A nanobody against bacterial methylenetetrahydrofolate reductase

The target is bacterial methylenetetrahydrofolate reductase, an enzyme of folate metabolism.

Target sequence, possibly a single domain: MGVNNILALRGDEREDLEKVDFEHAVDLISYIKGKYGDKVNIIAACYPEGHIEAHNIVDDVKHLKEKVDAGASQLITQLFFNNDSFYRFKERCDLVGIKVPILAGIVPVANKKQIERIVTLCGVELPAKFTKIMSKYEDNLEALRDAGIAYAIDQIVDLITQGIDGIHLYTMNNPYIATRLHEAIKNLI

Starting nanobody, 123 residues: EVQLLESGGGEVQPGGSLRLSCAASGFTVSSYTMSWYRQAPGKQREWVSTIRVGGSTSYAESVKGRFTISRDNAKNTLYLQMSSLRAEDTAVYYCARTALLHTDDDNTGLRVWGQGTLVTVKP

Computed backbone of the complex, before any changes:
Amino acid sequence: MGVNNILALRGDEREDLEKVDFEHAVDLISYIKGKYGDKVNIIAACYPEGHIEAHNIVDDVKHLKEKVDAGASQLITQLFFNNDSFYRFKERCDLVGIKVPILAGIVPVANKKQIERIVTLCGVELPAKFTKIMSKYEDNLEALRDAGIAYAIDQIVDLITQGIDGIHLYTMNNPYIATRLHEAIKNLI
Amino acid sequence: EVQLLESGGGEVQPGGSLRLSCAASGFTVSSYTMSWYRQAPGKQREWVSTIRVGGSTSYAESVKGRFTISRDNAKNTLYLQMSSLRAEDTAVYYCARTALLHTDDDNTGLRVWGQGTLVTVKP
Repeated sequence: MGVNNILALRGDEREDLEKVDFEHAVDLISYIKGKYGDKVNIIAACYPEGHIEAHNIVDDVKHLKEKVDAGASQLITQLFFNNDSFYRFKERCDLVGIKVPILAGIVPVANKKQIERIVTLCGVELPAKFTKIMSKYEDNLEALRDAGIAYAIDQIVDLITQGIDGIHLYTMNNPYIATRLHEAIKNLI
Repeated sequence: EVQLLESGGGEVQPGGSLRLSCAASGFTVSSYTMSWYRQAPGKQREWVSTIRVGGSTSYAESVKGRFTISRDNAKNTLYLQMSSLRAEDTAVYYCARTALLHTDDDNTGLRVWGQGTLVTVKP
């Protein structure tokens, strides 16, 4: 289940993220709770477009409710490129009573290898606007990176306008991307 | 430096009331999703209530109708008004700020926490 089992373990003054491969995240949460007791704060993954292995989106959000009931106190989404998928997901969460804070996972795509990995591993919708932009600049690494950053900034501005709890930025330790995004949104936050 | 400082805890009889405060510095409380969490002895820290940037509020079922989250933007302070307190409400209560922008290379946590304030509801 790769990135879909994000779990934070509180150490000193920061939460460490641990990714593990369990069949069900509820079983992992129960195991961590049994092993560590009251010494952890649990953050779980969620999927605006539904988990790739889920039977349907209704079952997916019900399983997420089980994670929250088992102790997940905050959620981080898998990456998405269509903000409407996130907003529909929020509506499903509201209906089943998932009310903990949710961070929206956003990836500023910087190269073609990242796009290929995203398609293979995550199974998320790539909107036509996104694919046309990436195709236009595919042979110019700096242009592709900057176009990917611009697309992510547009997503972030829309999310902030709609009152998002927070944004988790998947930068893979790229300080240029982090700096550019911070500069673009610093006066909005 | 971003800081959260809780106060207002203490001992109270069942059915009583307390108002918790969380004074914030280094940021504007109205610009972030702000939450209260609590941790009873021997239990994990659990979510209690959230107030969002636009002012909407959410509550855990165990406290709905008894607790009210609010903020005073002029004082940069988050509040939790607790009423009809029960023995199971005994816990250390924590104020938390949800990170508005968190990166996977950031050394800060996904939430900024206060130090906590103890609420004891006598049996």

The site includes the target strand from G166 to L169, flanking loop residues such as D165 and T171, strand residues I43, Q74, I76 and L103, and the loop from K99 to P101. Numbering is sequential along each chain, with no antibody scheme. All structures and effects on binding here are computational predictions, not measurements. Each trial alters the parent sequence, meaning the best design so far.

1. Problem: In the binder's CDR3 loop, L100 rests against target I189 and shares a backbone hydrogen bond with I167. What does L to P at position 100 do? Solution: Predicted binding is greatly reduced, and no reliable pose emerges. Proline's ring may restrict the backbone shape needed alongside the target strand.

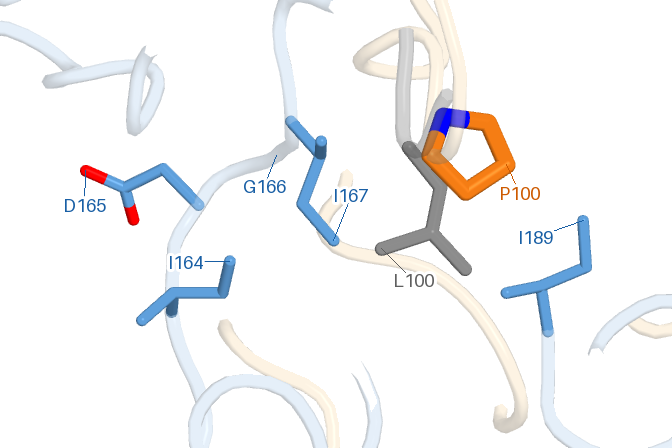
L to P at position 100 near target I167 and I189, with the old side chain gray, the new one orange and target residues blue. Each close-up shows one of several predicted models, with close polar atoms joined by dashes; the description keeps to bonds found in a majority of the models.

2. Problem: CDR3 residue R111 hydrogen bonds to target S73 and Q74. How does R to D at position 111 fare? Solution: The change is predicted to be very damaging, leaving the binder's placement uncertain. A negative charge may be unwelcome here, with target E15 nearby.

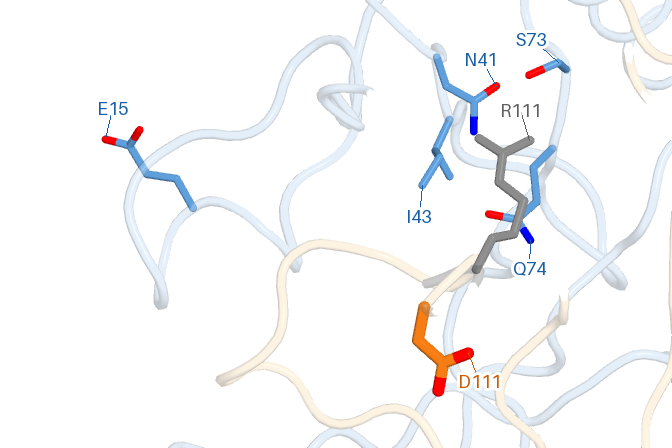
R to D at position 111, with target E15, S73 and Q74.

3. Problem: D104 in CDR3 pairs its backbone with target L169, contacts Y170 and hydrogen bonds to T171. What follows from D to L at position 104? Solution: Predicted binding is sharply reduced, without a dependable pose. Leucine's side chain cannot form hydrogen bonds, which probably matters beside T171.

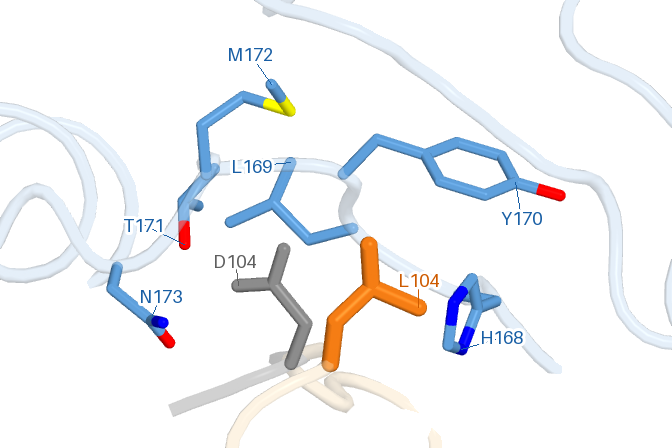
D to L at position 104, with target L169, Y170 and T171.

4. Problem: R52 in CDR2 forms a salt bridge with target D165 and a hydrogen bond to the K99 backbone. What about R to H at position 52? Solution: It is predicted to be highly damaging, and the complex is uncertain. Histidine, shorter and mostly neutral, probably cannot reproduce those links.

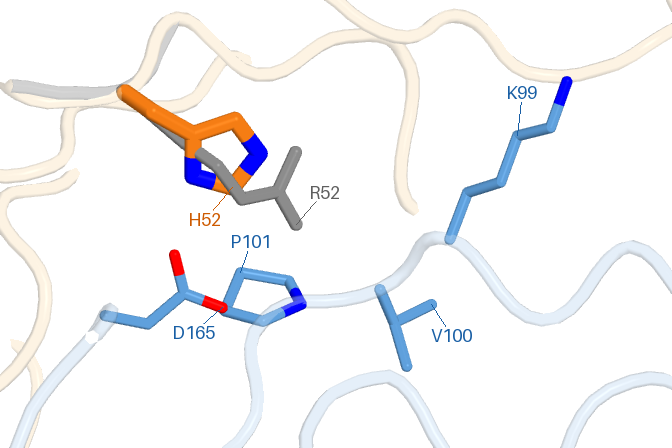
R to H at position 52, laid onto the parent's pose near target K99 and D165.

5. Problem: Binder D104 hydrogen bonds to both the side chain and backbone of target T171. How does D to S at position 104 compare? Solution: Predicted binding is greatly reduced, with no trustworthy pose. Polarity alone seems insufficient, so aspartate's reach or charge may be needed.

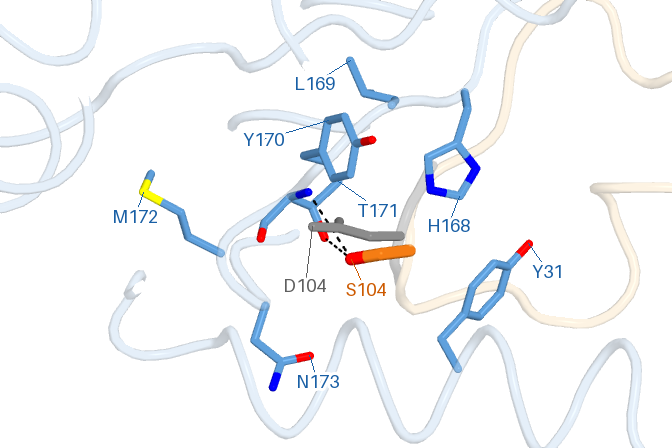
D to S at position 104, with target Y31, T171 and M172.

6. Problem: S58 in CDR2 lies against target K99. What does S to Y at position 58 bring? Solution: The change is predicted to be severely damaging. No clear pose results, perhaps because the aromatic ring lacks room.

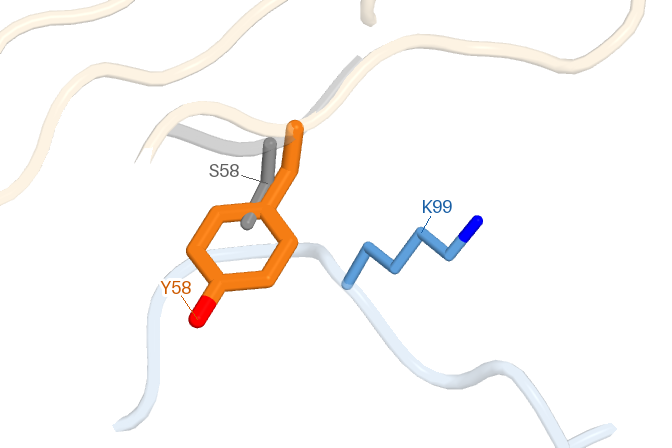
S to Y at position 58, beside target K99.

7. Problem: Binder R111 leans on target Q74 and hydrogen bonds to it and S73. What happens with R to G at position 111? Solution: Predicted binding is improved, and this variant becomes the parent sequence. G111 makes no consistent target contact, but binder L110 now reaches target L103. Removing a bulky, charged neighbour may let the leucine settle.

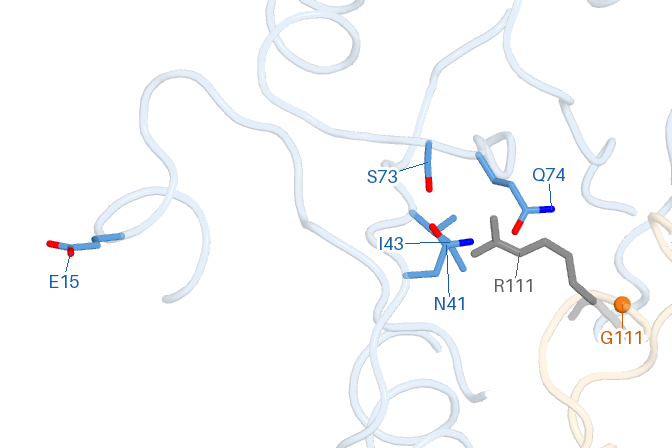
R to G at position 111, with target I43, S73 and Q74.

8. Problem: L110 in CDR3 sits against target I43, I76 and L103. How does L to Q at position 110 fare? Solution: It is predicted to be damaging. The binder shifts, bringing its H102 against target H168, while Q110 only grazes target R10. A polar amide probably suits the hydrophobic patch poorly.

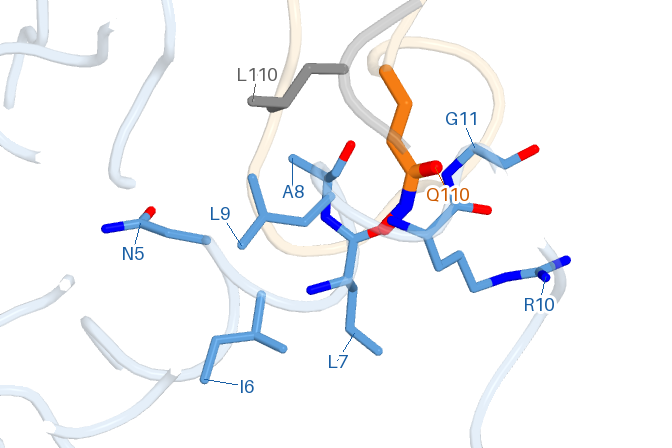
L to Q at position 110, with target N5 through G11.

9. Problem: T98 in CDR3 contacts target L103 and D165. What is the effect of T to R at position 98? Solution: Predicted binding is far lower, and the binder cannot be placed reliably. Arginine could in principle pair with D165, but is probably too large here.

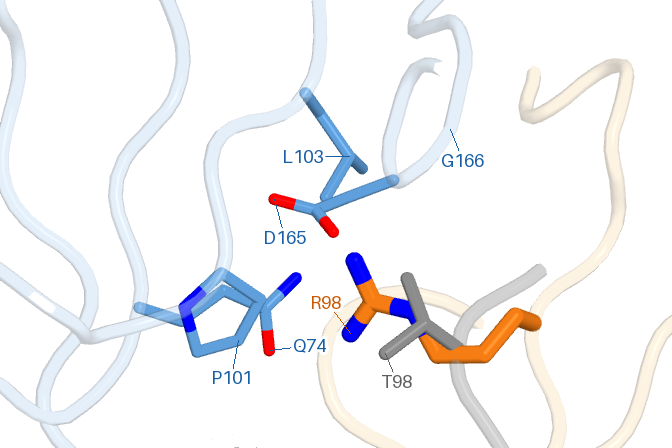
T to R at position 98, with target L103 and D165.

10. Problem: T50 in CDR2 just brushes target P101. What does T to I at position 50 do? Solution: Predicted binding is reduced. I50 presses on P101 and binder H102 on target H168, but binder Y37, R52 and W113 lose packing against target S73, D165 and N41, respectively. A closer local fit may unsettle the wider interface.

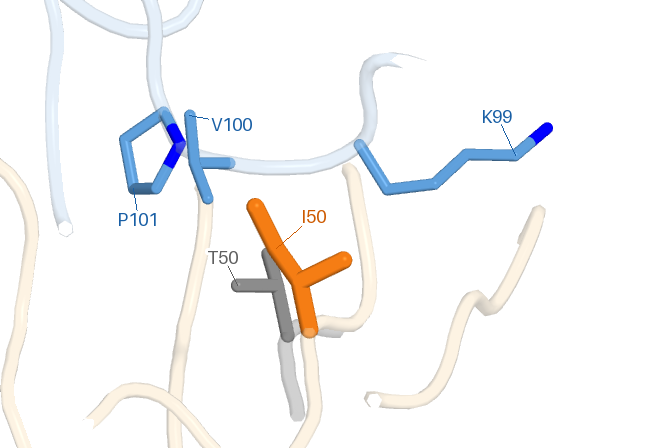
T to I at position 50, with target K99, V100 and P101.

11. Problem: D105 in CDR3 has only a glancing contact with target T171. What about D to S at position 105? Solution: The change is predicted to be tolerated, though it is not carried forward. S105 has no lasting contact, and binder Q44 gains a hydrogen bond to the target G71 backbone. Position 105 appears peripheral.

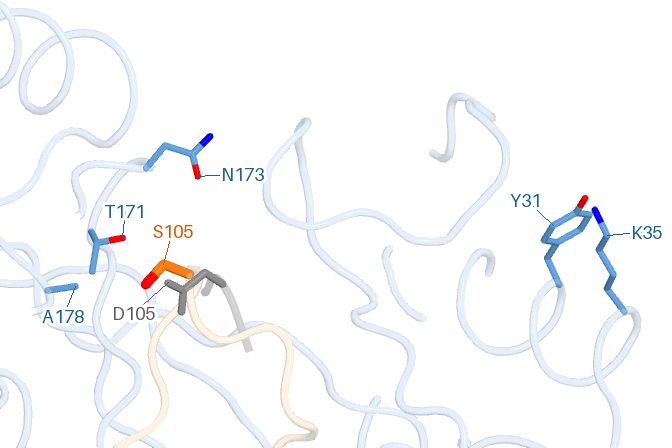
D to S at position 105, with target K35 and T171.

12. Problem: T33 in CDR1 touches target D165 and hydrogen bonds to it. How does T to N at position 33 compare? Solution: It is predicted to be very damaging, with no credible pose. Asparagine can also donate hydrogen bonds, but its geometry may not match the spot.

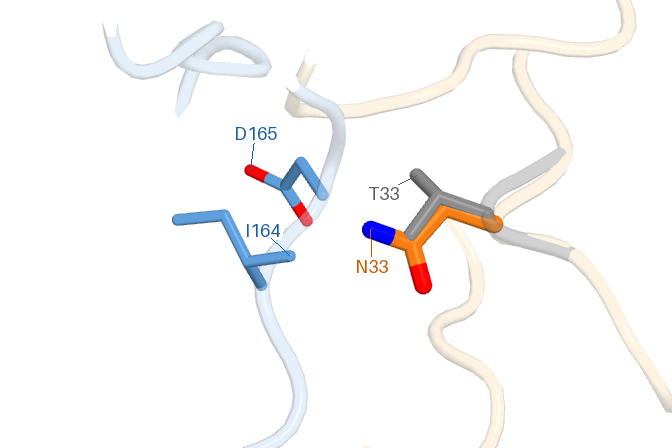
T to N at position 33, laid onto the parent's pose near target I164 and D165.

13. Problem: Binder T98 lies against target L103 and D165. What follows from T to L at position 98? Solution: Predicted binding is greatly reduced, and the pose is unresolved. Leucine and arginine differ in chemistry but both exceed threonine in size, suggesting limited space.

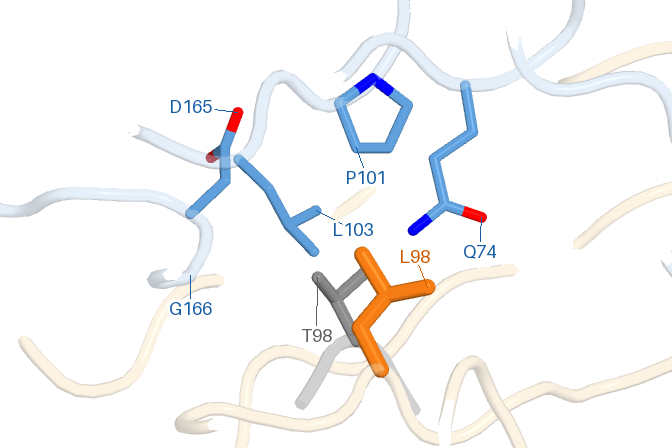
T to L at position 98, with target P101, L103 and D165.

14. Problem: Binder R52 links target D165 and the K99 backbone. What happens with R to K at position 52? Solution: This is predicted to be highly damaging, and no dependable complex forms. Positive charge alone seems inadequate. Arginine's branched tip may be needed to engage both partners.

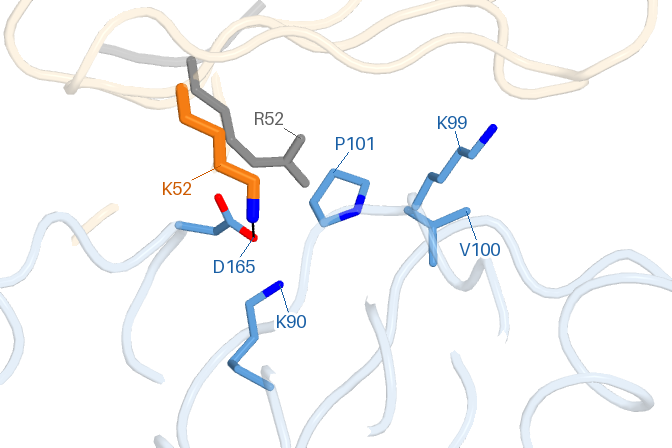
R to K at position 52, with target K90, K99 and D165.

15. Problem: N107 in CDR3 has no consistent target contact. What does N to D at position 107 do? Solution: The change is predicted to be advantageous and joins G111 in the parent sequence. D107 lightly touches target K35, while binder R52 loses packing against target D165 but keeps the salt bridge. Attraction to K35 may help, though so faint a contact is weak evidence.

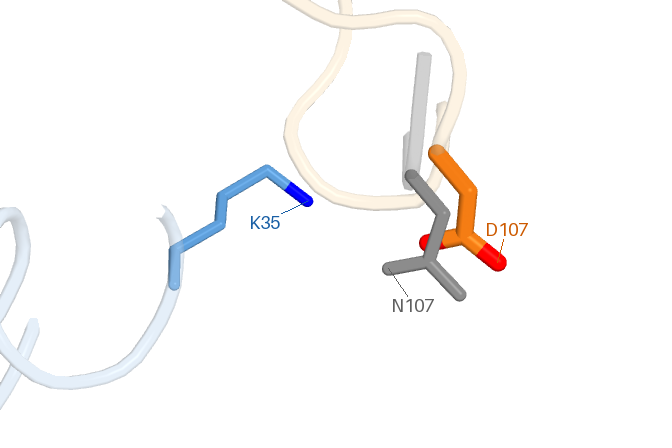
N to D at position 107, beside target K35.

16. Problem: Binder L100 still contacts target I167 and I189. How does L to P at position 100 fare in this parent sequence? Solution: Predicted binding is again greatly reduced. P100 keeps both contacts, including the backbone hydrogen bond, but the binder moves, and its Y32, Q39 and Q44 gain contacts. These do not explain the drop, although backbone strain might.

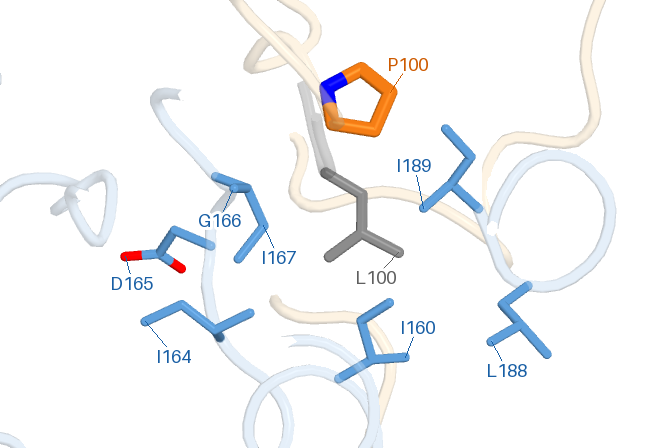
L to P at position 100, with target I160, I167 and I189.

17. Problem: Binder L110 now nestles among target Y36, I43, Q74, I76 and L103. What about L to F at position 110? Solution: It is predicted to be damaging. F110 keeps I43, I76 and L103 and reaches target H168, but loses Y36 and Q74. Shape seems to matter as well as hydrophobicity.

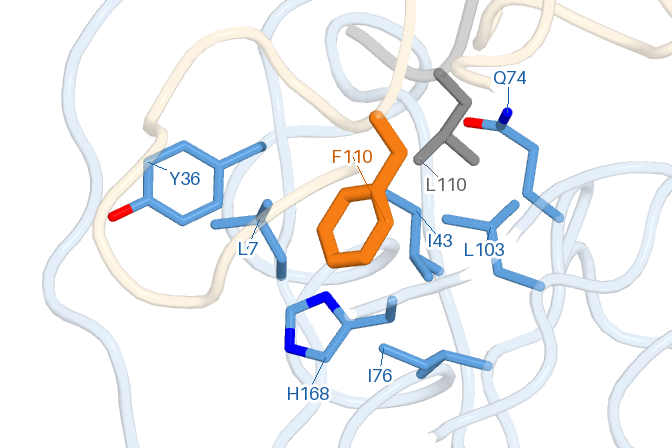
L to F at position 110, with target I43, I76, L103 and H168.

18. Problem: Binder G111 makes no lasting target contact. What does G to S at position 111 bring? Solution: Predicted binding is essentially unchanged, and the parent sequence keeps glycine. S111 hydrogen bonds to target Q74, and binder R45 and R52 gain packing against target N41 and D165, respectively. A small, neutral residue appears sufficient.

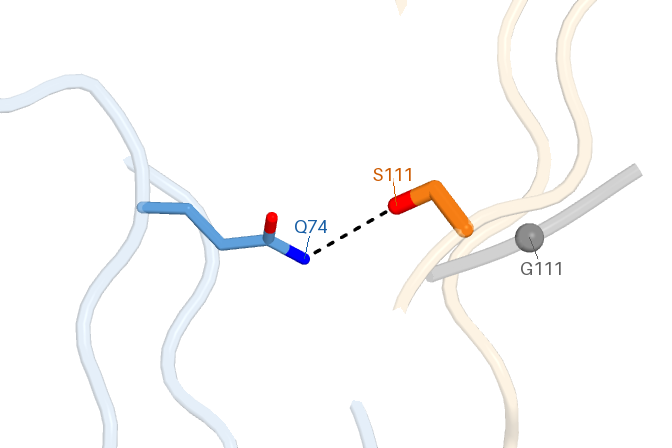
G to S at position 111, beside target Q74.

The best design carries R to G at position 111 and N to D at position 107. Its predicted binding is much improved over the start, and its interface is modelled with moderate confidence.

Final sequence: EVQLLESGGGEVQPGGSLRLSCAASGFTVSSYTMSWYRQAPGKQREWVSTIRVGGSTSYAESVKGRFTISRDNAKNTLYLQMSSLRAEDTAVYYCARTALLHTDDDDTGLGVWGQGTLVTVKP

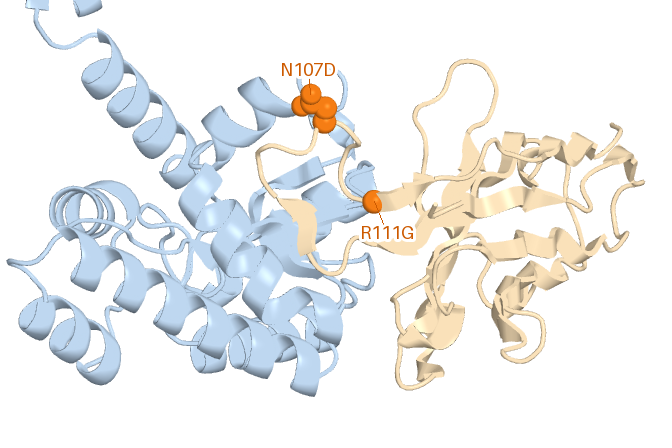
The final complex, with the target pale blue, the binder pale orange and side chains that differ from the start as orange spheres.

The predictions favor a binder whose CDR3 residues 100 to 104 run along the target strand, pairing backbones with I167 and L169. They favor aspartate at binder position 104 for target T171, and leucine at 110 for the hydrophobic patch of target I43, I76 and L103. Around target D165, they prefer arginine at binder position 52 and compact threonines at 33 and 98. A small, neutral residue suits 111, aspartate suits 107, and 105 accepts aspartate or serine. They disfavor proline at 100, charged residues at 111, glutamine or phenylalanine at 110, and extra bulk at 50, 58 or 98.